User: I have a nanobody and its target, a C-type lectin domain-containing protein from Cypriniformes. How does the starting design sit?

Target: MRLESLFSSTDSSRSYIIDNSTTTWREAQSFCRQYHTDLISVRNQTDNQLIHNIINDTEASVWIGLFSDEWEWEWSDNNDSAFRNWRSGQPNKIGDSEDCTEVRMNDQGQWNDAPCSDSNTFVCHEDELILIHKNRSWTEAVRYCRENHVDLVSVDSEKIQRWVKAAVHEASTAEVWLGLRHSCSVGIWFWVNGEIACYQNWAPGNETAVDDCEREVRSGAVQSGGDHLWISLPESKQLNFICTRKDK

Starting nanobody: QVQLVESGGGSVQAGGSLRLSCAASGSTFIFDYMGWYRQAPGKQRELVAAITSDGSTKYADFVKGRFTISRDNAKNTVYLQMNSLKPEDTAVYYCKATNDGGGGTYYRLTYWGQGTQVTVSS

Backbone model:
């Protein structure tokens, strides 16, 4: 049994927004984009089962973010997942009109295409952490996050570490900057949010690899693969990084 | 399934009072965050007041001490006492509740109610 398959779909940094009102697909998309992030993308069977469990109403149909304006099905949030859970015989396309995707609760959460003008309930998603694919030094990454979001991520609990693990899946660097910096004057590691938390996730020996303050200030990064442990690196190194999303 | 049901809206003269209630059903947990939002025609939905499970509160600047948020964790209900109402308080008032995904779910769930109309006439 592979532990990776058990964790990859359940360690998401997503929040799920449930609104029991019924709307057209475009109205639902606009609401999600204005107040959250977007209509939900369903990336795998675990995501699909979660939606089915959250919407405990066997008579409901629920808009998700998959739509088509011709023959191409796209996710509203530009996710590139190829996962599909169509009911047998679906999609059955209604002429050349735009079609949208509903999850049918009375059909084991299988999907049906429907006119986007129909009225259904819907689920939005909201990403709590944002991986930035730019390669930046630690100080540049902090500036970027503070200018465009809130801050570089502070990992002061196991919950946040699980979200970080999910976010780094698509990183293009072997390590990813965290909001973790060593203070040579005090001799401690601190988070950019000002917290010194009990939670620790250092790779062996990396917390103590800070005695070289004469050469370069060091900052904390997370491994983008493997065990996703924290390592100490010179802060001039150019890495991808994770920002905390601004609440709306 | 968790559902949020607002009540207590209606029509009132300027200077009057209303008390809004939002009851959560289907939940076996206490929400970490509950709040009231309002939306006037043609405007964006905006925060009015919020309260955490430990009783900490936040109010929008326009409230200016006129409204008080409270909650009853045993009833899984949040209240908004609205006093000294003005015509500009006319809006649909929405309840929002969030579970931050502690040990049981580890993902965040946010629920919105369907809203209750408040109309303040001059």
């Amino acid at each position: 049994m592979r532990l990776e398959s058990l964790f990859s779909s359940t360690d998401s940094s997503r929040s799920y927004i449930i609104d029991n009102s019924t709307t057209t697909w475009r109205e639902a998309q606009s609401f999600c984009r204005q107040y959250h992030t977007d209509l939900i993308s369903v990336r795998n069977q675990t995501d699909n089962q979660l939606i089915h469990n959250i919407i405990n109403d066997t008579e409901a149909s629920v808009w998700i973010g998959l739509f088509s304006d011709e023959w191409e099905w796209e996710w509203s949030d530009n996710n590139d997942s190829a996962f599909r859970n169509w009911r047998s015989g679906q999609p059955n396309k209604i002429g050349d009109s735009e079609d949208c995707t509903e999850v049918r609760m009375n059909d084991q959460g299988q999907w049906n295409d429907a006119p986007c003008s129909d009225s259904n309930t819907f689920v939005c998603h909201e990403d709590e952490l944002i991986l930035i694919h730019k390669n930046r030094s630690w100080t540049e990454a902090v500036r970027y996050c503070r200018e465009n979001h809130v801050d570089l991520v502070s990992v002061d609990s196991e919950k946040i570490q699980r979200w970080v693990k999910a976010a780094v899946h698509e990183a293009s660097t072997a390590e990813v900057w965290l909001g973790l910096r060593h203070s040579c004057s005090v001799g401690i590691w601190f988070w950019v949010n000002g917290e010194i938390a009990c939670y620790q996730n250092w790779a062996p020996g990396n917390e103590t690899a800070v005695d070289d303050c004469e050469r370069e200030v060091r900052s904390g990064a997370v491994q983008s693969g493997g065990d996703h442990l924290w390592i100490s690196l010179p802060e001039s190194k150019q890495l991808n990084f994770i920002c905390t999303r601004k609440d709306k | 399934q968790v559902q949020l049901v607002e009540s207590g809206g209606g029509s009132v003269q300027a200077g009057g009072s209303l008390r809004l209630s939002c009851a959560a059903s289907g939940s076996t947990f206490i929400f970490d965050y509950m709040g009231w939002y309002r939306q006037a025609p043609g405007k964006q939905r905006e925060l009015v007041a919020a309260i955490t499970s430990d009783g900490s509160t936040k109010y929008a600047d326009f409230v200016k001490g006129r409204f008080t948020i409270s909650r009853d964790n045993a009833k899984n209900t949040v209240y908004l006492q609205m006093n000294s109402l003005k015509p500009e308080d006319t809006a649909v008032y929405y309840c929002k509740a969030t579970n931050d995904g502690g040990g049981g779910t580890y993902y965040r769930l946010t629920y919105w109610g369907q809203g209750t109309q408040v109309t303040v006439s001059s």

Advisor: It binds edge to edge, with CDR3 running along a target strand. Binder Arg108, Thr110 and framework Trp112 make backbone hydrogen bonds with target Tyr16 and Ile18, while binder Arg45 rests against target Phe31 and Tyr35. Numbering is sequential along each chain, not an antibody scheme. All structures and effects on binding here are computed from a model's assessment of the interface, not measured.

User: What happens with Tyr106→Lys and Tyr107→Gly in CDR3?

Advisor: Predicted affinity falls sharply, and the design has no reliable pose. Binder Tyr106 only grazes target Ser9, but Tyr107 lies against target Tyr16 and Leu50. Glycine removes that ring and loosens the backbone, a plausible cause, though the two substitutions are not separated.

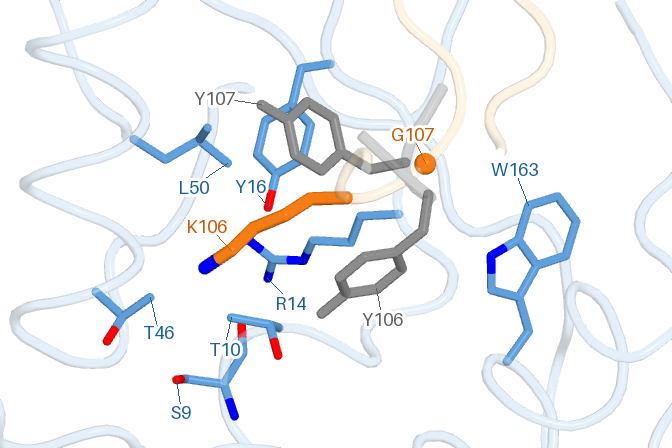
Tyr106→Lys and Tyr107→Gly near target Ser9, Tyr16 and Leu50, with old side chains gray, new ones orange and target residues blue. Dashes in these pictures mark polar contacts in a single prediction; only those that persist from model to model count as bonds in the text.

User: And Gly101→Asp with Tyr111→Asn, also in CDR3?

Advisor: This is a large predicted loss, with no dependable placement. Binder Gly101 has no steady contact, while Tyr111 covers target Ile18. Polar asparagine probably suits that hydrocarbon surface poorly, and aspartate may also restrict the loop.

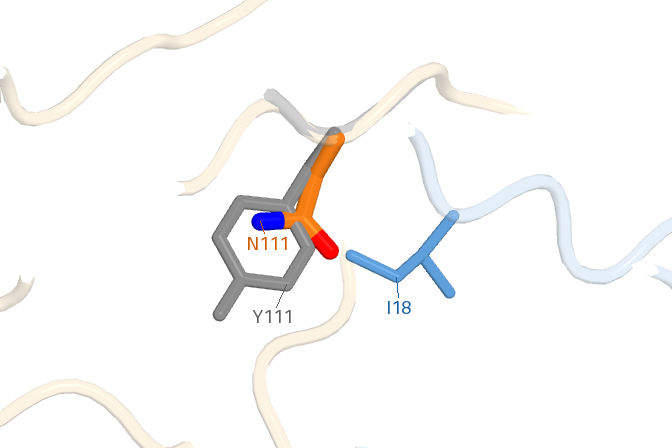
Tyr111→Asn beside target Ile18.

User: How about Tyr107→Leu with Arg108→Tyr?

Advisor: The design is far inferior by the score, and its pose is uncertain. Besides pairing with the strand, binder Arg108 lies against target Ser15 and forms a salt bridge with target Glu128. Tyrosine cannot supply that charge, and the ring at 107 disappears too.

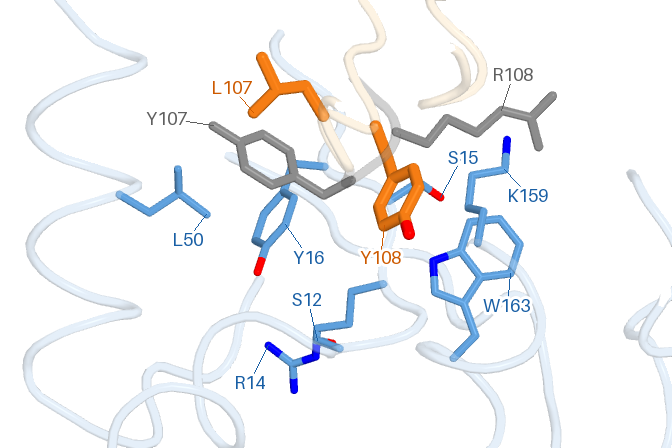
Tyr107→Leu and Arg108→Tyr near target Ser15, Tyr16 and Leu50.

User: What does Arg108→Thr do alone?

Advisor: It is predicted to destabilize the complex, leaving the binding mode unresolved. Threonine generally suits strands and can still make backbone hydrogen bonds, so the likely deficit is arginine's reach and charge toward target Glu128.

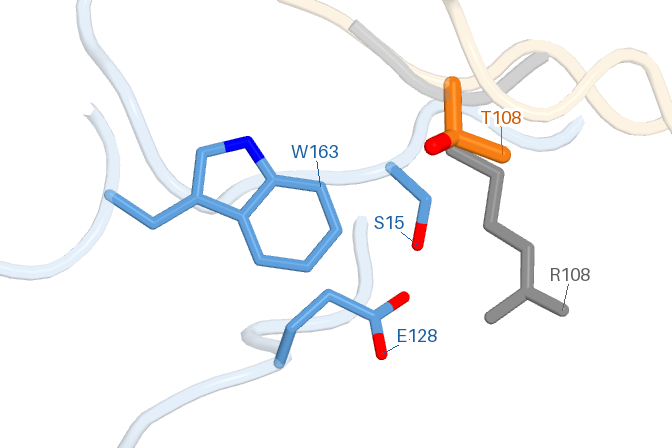
Arg108→Thr near target Ser15 and Glu128.

User: What about Asp100→Ser and Thr110→Arg in CDR3?

Advisor: Predicted affinity drops steeply, with no trustworthy pose. Binder Asp100 has no consistent partner here, whereas Thr110 sits in the paired strand against target Ile17. A long, charged arginine may fit badly where a compact, branched residue sat, although either substitution could contribute.

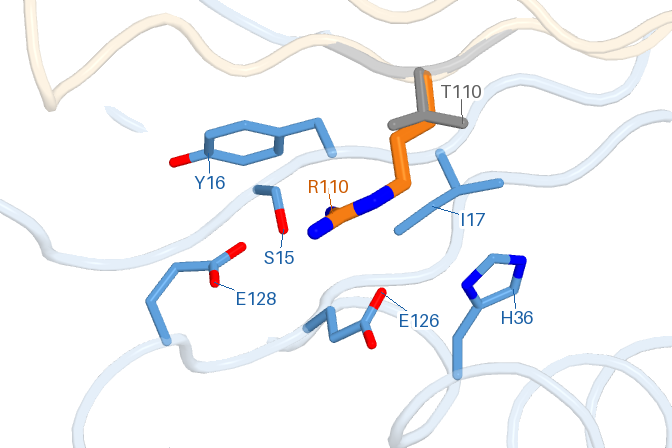
Thr110→Arg near target Tyr16, Ile17 and His36.

User: And Arg108→Lys with Leu109→Phe?

Advisor: The pair brings a large predicted loss and cannot be placed with confidence. Lysine keeps the charge but lacks arginine's broad hydrogen-bonding group. Phenylalanine may crowd the spot where binder Leu109 meets target Tyr16 and Ile54. The blame cannot be divided.

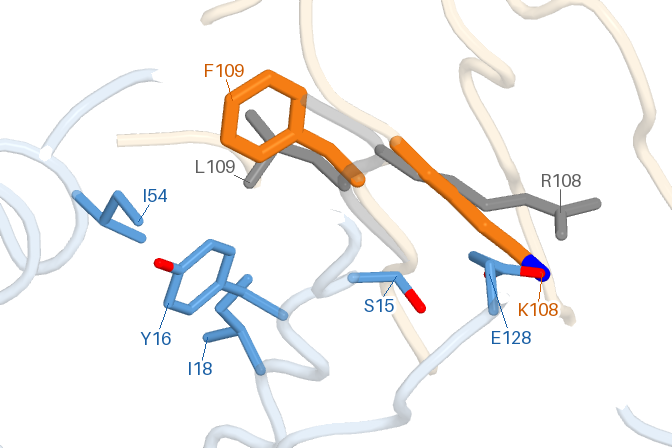
Arg108→Lys and Leu109→Phe near target Tyr16, Ile54 and Glu128.

User: What about Tyr107→Leu by itself?

Advisor: It is inferior by the score, again without a settled pose, so the starting design remains the parent sequence. Leucine is hydrophobic too, which suggests that target Tyr16 and Leu50 favor something more specific, perhaps tyrosine's broad, flat ring.

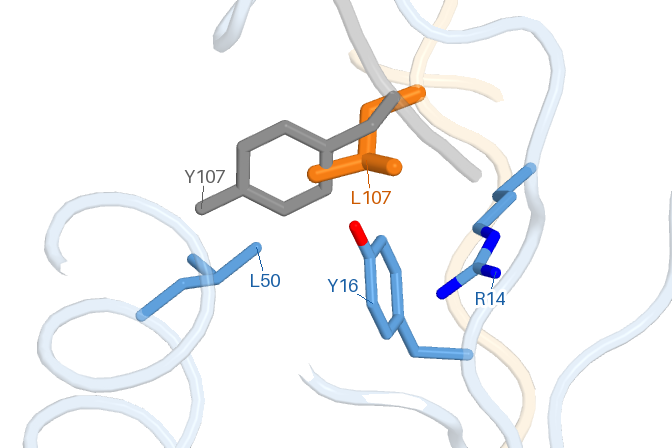
Tyr107→Leu near target Tyr16 and Leu50.

User: How do Leu109→Ile and Tyr111→Met fare?

Advisor: Predicted affinity rises, and this design becomes the parent sequence. Binder Ile109 keeps the contact with target Ile54 but loses target Tyr16. Met111 still covers target Ile18, where a flexible, nonpolar chain makes chemical sense. The pose shifts, and binder framework Gln114 now touches target Asn20 and hydrogen-bonds to its backbone. That may contribute, but neither substitution can be credited alone.

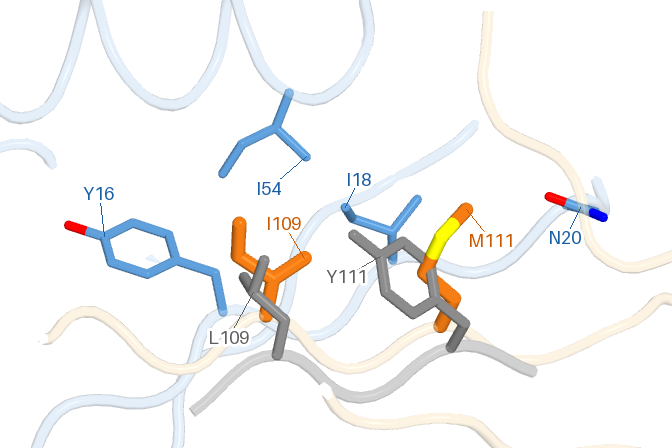
Leu109→Ile and Tyr111→Met near target Tyr16, Ile18, Asn20 and Ile54.

User: And Gly103→Asn with Tyr106→Val in CDR3?

Advisor: Predicted affinity is essentially unchanged, and neither substitution is kept. Binder position 103 has no steady contact with either residue. Tyr106, now resting on target Phe7, gives way to a valine that just brushes target Thr10, so that ring seems dispensable.

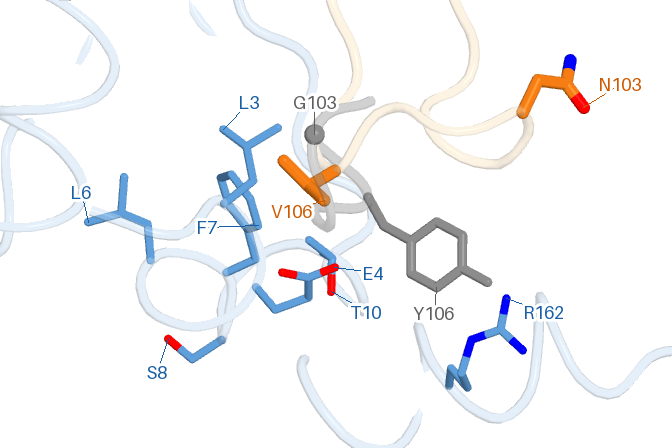
Gly103→Asn and Tyr106→Val near target Phe7 and Thr10.

User: What about Thr105→Gly and Thr110→Val in CDR3?

Advisor: They give a large predicted gain, and both enter the parent sequence. Binder Val110 keeps the backbone bonds to target Tyr16 and Ile18 and the contact with Ile17. It replaces threonine's hydroxyl with a methyl, which should suit that nonpolar neighbor. Position 105 has no steady contact before or after, but glycine may help the loop turn. Binder Arg108 also gains a hydrogen bond to target Ser15. Which substitution matters more is unresolved.

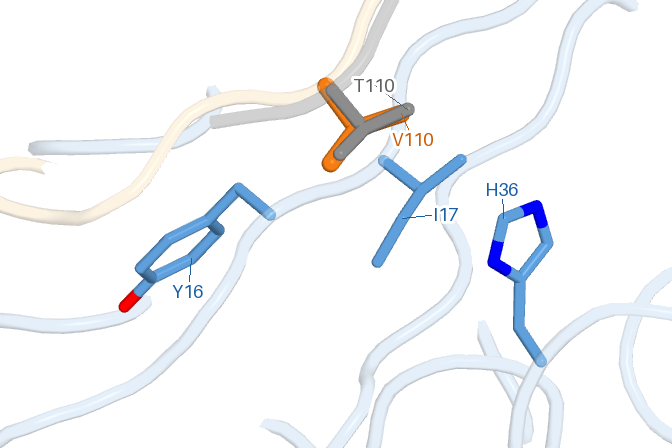
Thr110→Val near target Tyr16, Ile17 and His36.

User: What happens with Lys58→Ser in CDR2 and Arg108→Trp?

Advisor: They are predicted to destabilize the complex severely, and no clear pose emerges. In the parent sequence, binder Lys58 hydrogen-bonds to the backbone of target His169 and Ala171, probably beyond serine's reach. Arg108 now forms its salt bridge with target Glu126 and lies against Ser15 and Ile130. Tryptophan offers bulk without that charge.

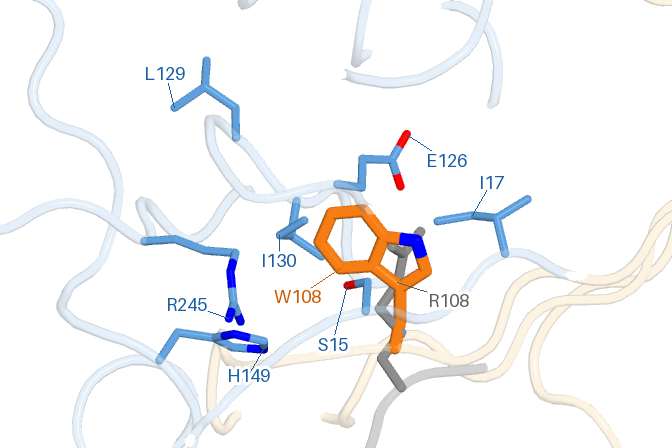
Arg108→Trp near target Ser15, Glu126 and Ile130.

User: And Gly104→Asn with Arg108→Leu?

Advisor: Predicted affinity falls a long way, and the placement is unreliable. Binder Gly104 has no regular partner, though it may matter for loop shape. Leucine could touch target Ile130 but cannot reproduce arginine's polar bonds to target Ser15 and Glu126.

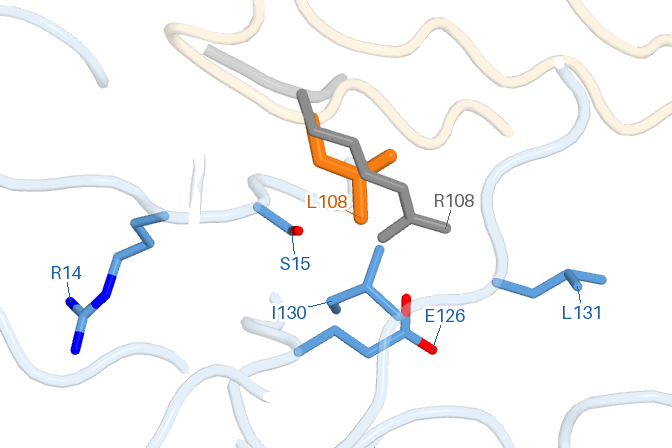
Arg108→Leu near target Ser15, Glu126 and Ile130.

User: How about Lys96→Glu and Ile109→Val, both in CDR3?

Advisor: This design is much inferior by the score and lacks a credible pose. Binder Lys96 forms a salt bridge with target Glu170, so glutamate would put like charges together. Ile109 only skims target Tyr16 and Ile18, and valine is smaller still. Charge reversal is the likelier cause, but it is not isolated.

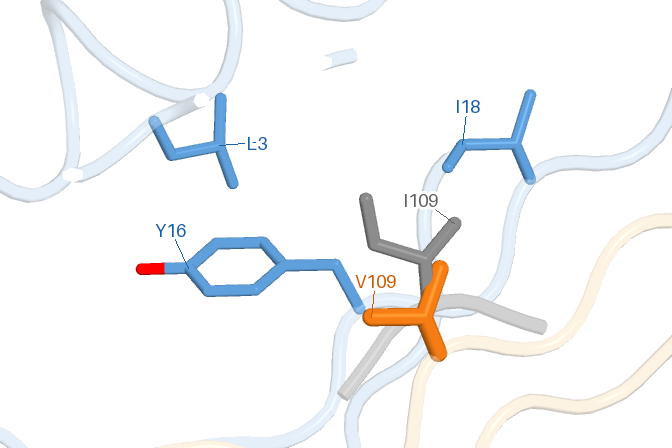
Ile109→Val near target Tyr16 and Ile18.

User: What about Tyr33→Gly in CDR1 with Arg108→Ser?

Advisor: The predicted loss is large, with the pose in doubt. Binder Tyr33 lies against target His133 and Glu170, and glycine leaves no side chain to do so. Serine cannot replace the salt bridge to target Glu126, so two separate patches probably suffer.

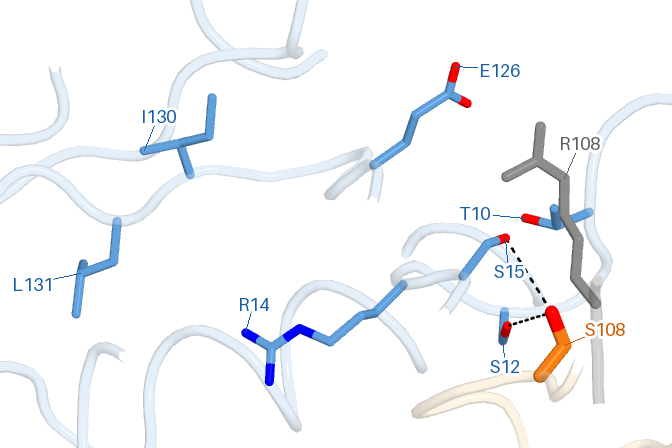
Arg108→Ser near target Ser15, Glu126 and Ile130.

User: And Asp32→Gly in CDR1 with Thr52→Val in CDR2?

Advisor: Predicted affinity falls, so the parent sequence stands. Binder Asp32's salt bridge to target Lys134 vanishes, and glycine finds no steady partner. Thr52 lightly touched target His133 and Ser172, whereas Val52 meets target Leu3 and Leu6 in a shifted pose. Binder Tyr33 loses target His133 and Glu170, and framework Tyr37 loses its hydrogen bond to Glu170. The new nonpolar contacts apparently do not compensate.

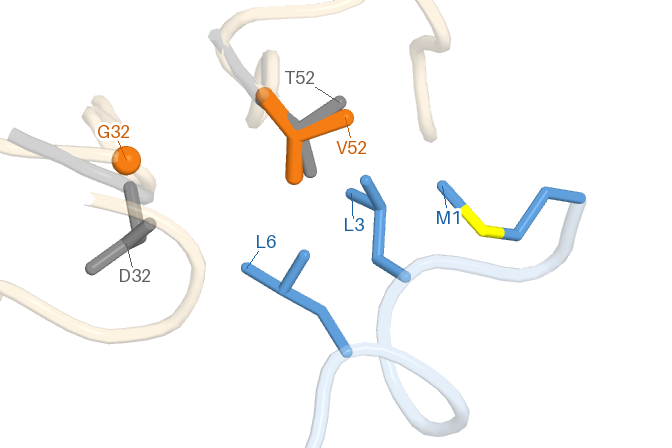
Asp32→Gly and Thr52→Val, with target Met1, Leu3 and Leu6.

User: What does Ile109→Leu do?

Advisor: It is predicted to stabilize the complex and is carried forward. The restored leucine still only grazes target Tyr16 and Ile18, and adds a light touch on Ile54. Its branch sits farther from the backbone, which may improve the fit, though such faint contacts explain little. The result hints that the earlier paired gain owed more to Met111 than to Ile109, but the surrounding sequence has since changed.

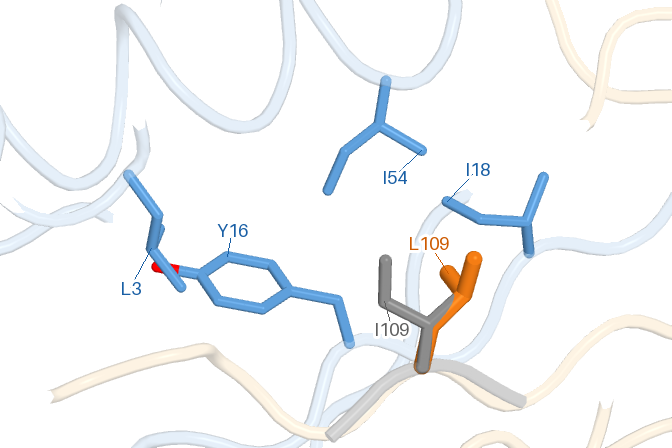
Ile109→Leu near target Tyr16, Ile18 and Ile54.

User: Which design is best overall?

Advisor: That one, which is far superior to the start by the score and has a confidently predicted interface. It carries Thr105→Gly, Thr110→Val and Tyr111→Met.

Final nanobody: QVQLVESGGGSVQAGGSLRLSCAASGSTFIFDYMGWYRQAPGKQRELVAAITSDGSTKYADFVKGRFTISRDNAKNTVYLQMNSLKPEDTAVYYCKATNDGGGGGYYRLVMWGQGTQVTVSS

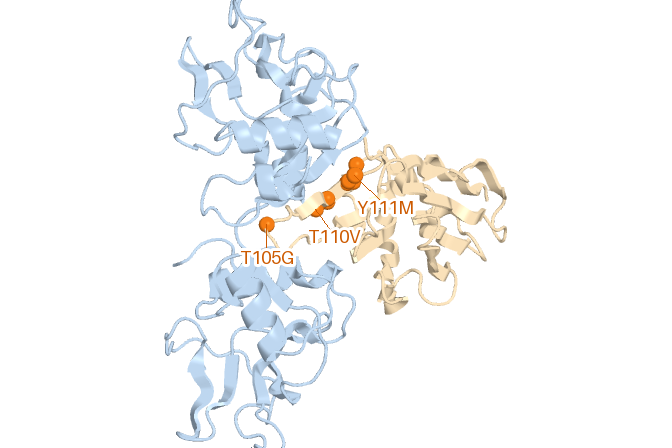
The final complex, with the target pale blue, the binder pale orange and side chains that differ from the start as orange spheres.

User: So what does this target want from a binder?

Advisor: The predictions favor strand pairing with target Arg14 through Asn20, made by binder positions 108, 110 and 112. Along that strand they favor an aromatic ring at 107 against target Tyr16 and Leu50, and arginine at 108 reaching target Ser15 and Glu126. Leucine is preferred to isoleucine at 109. The best design also has compact, nonpolar Val110 against target Ile17, with Gly105 and Met111, though each of these arrived in a pair.

A second patch appears to want complementary charges and hydrogen bonds: binder Asp32 with target Lys134, binder Lys96 and Tyr37 with target Glu170, and binder Lys58 with the backbone around target His169. Binder Tyr33 and Asp100 both meet target His133.

The predictions argue against replacing Tyr107 or Arg108. Less certainly, because these changes came in pairs, they disfavor bulk at 109 or 110, a small polar residue at 111, an acid at 96, and trimming the side chains at 32, 33 or 58.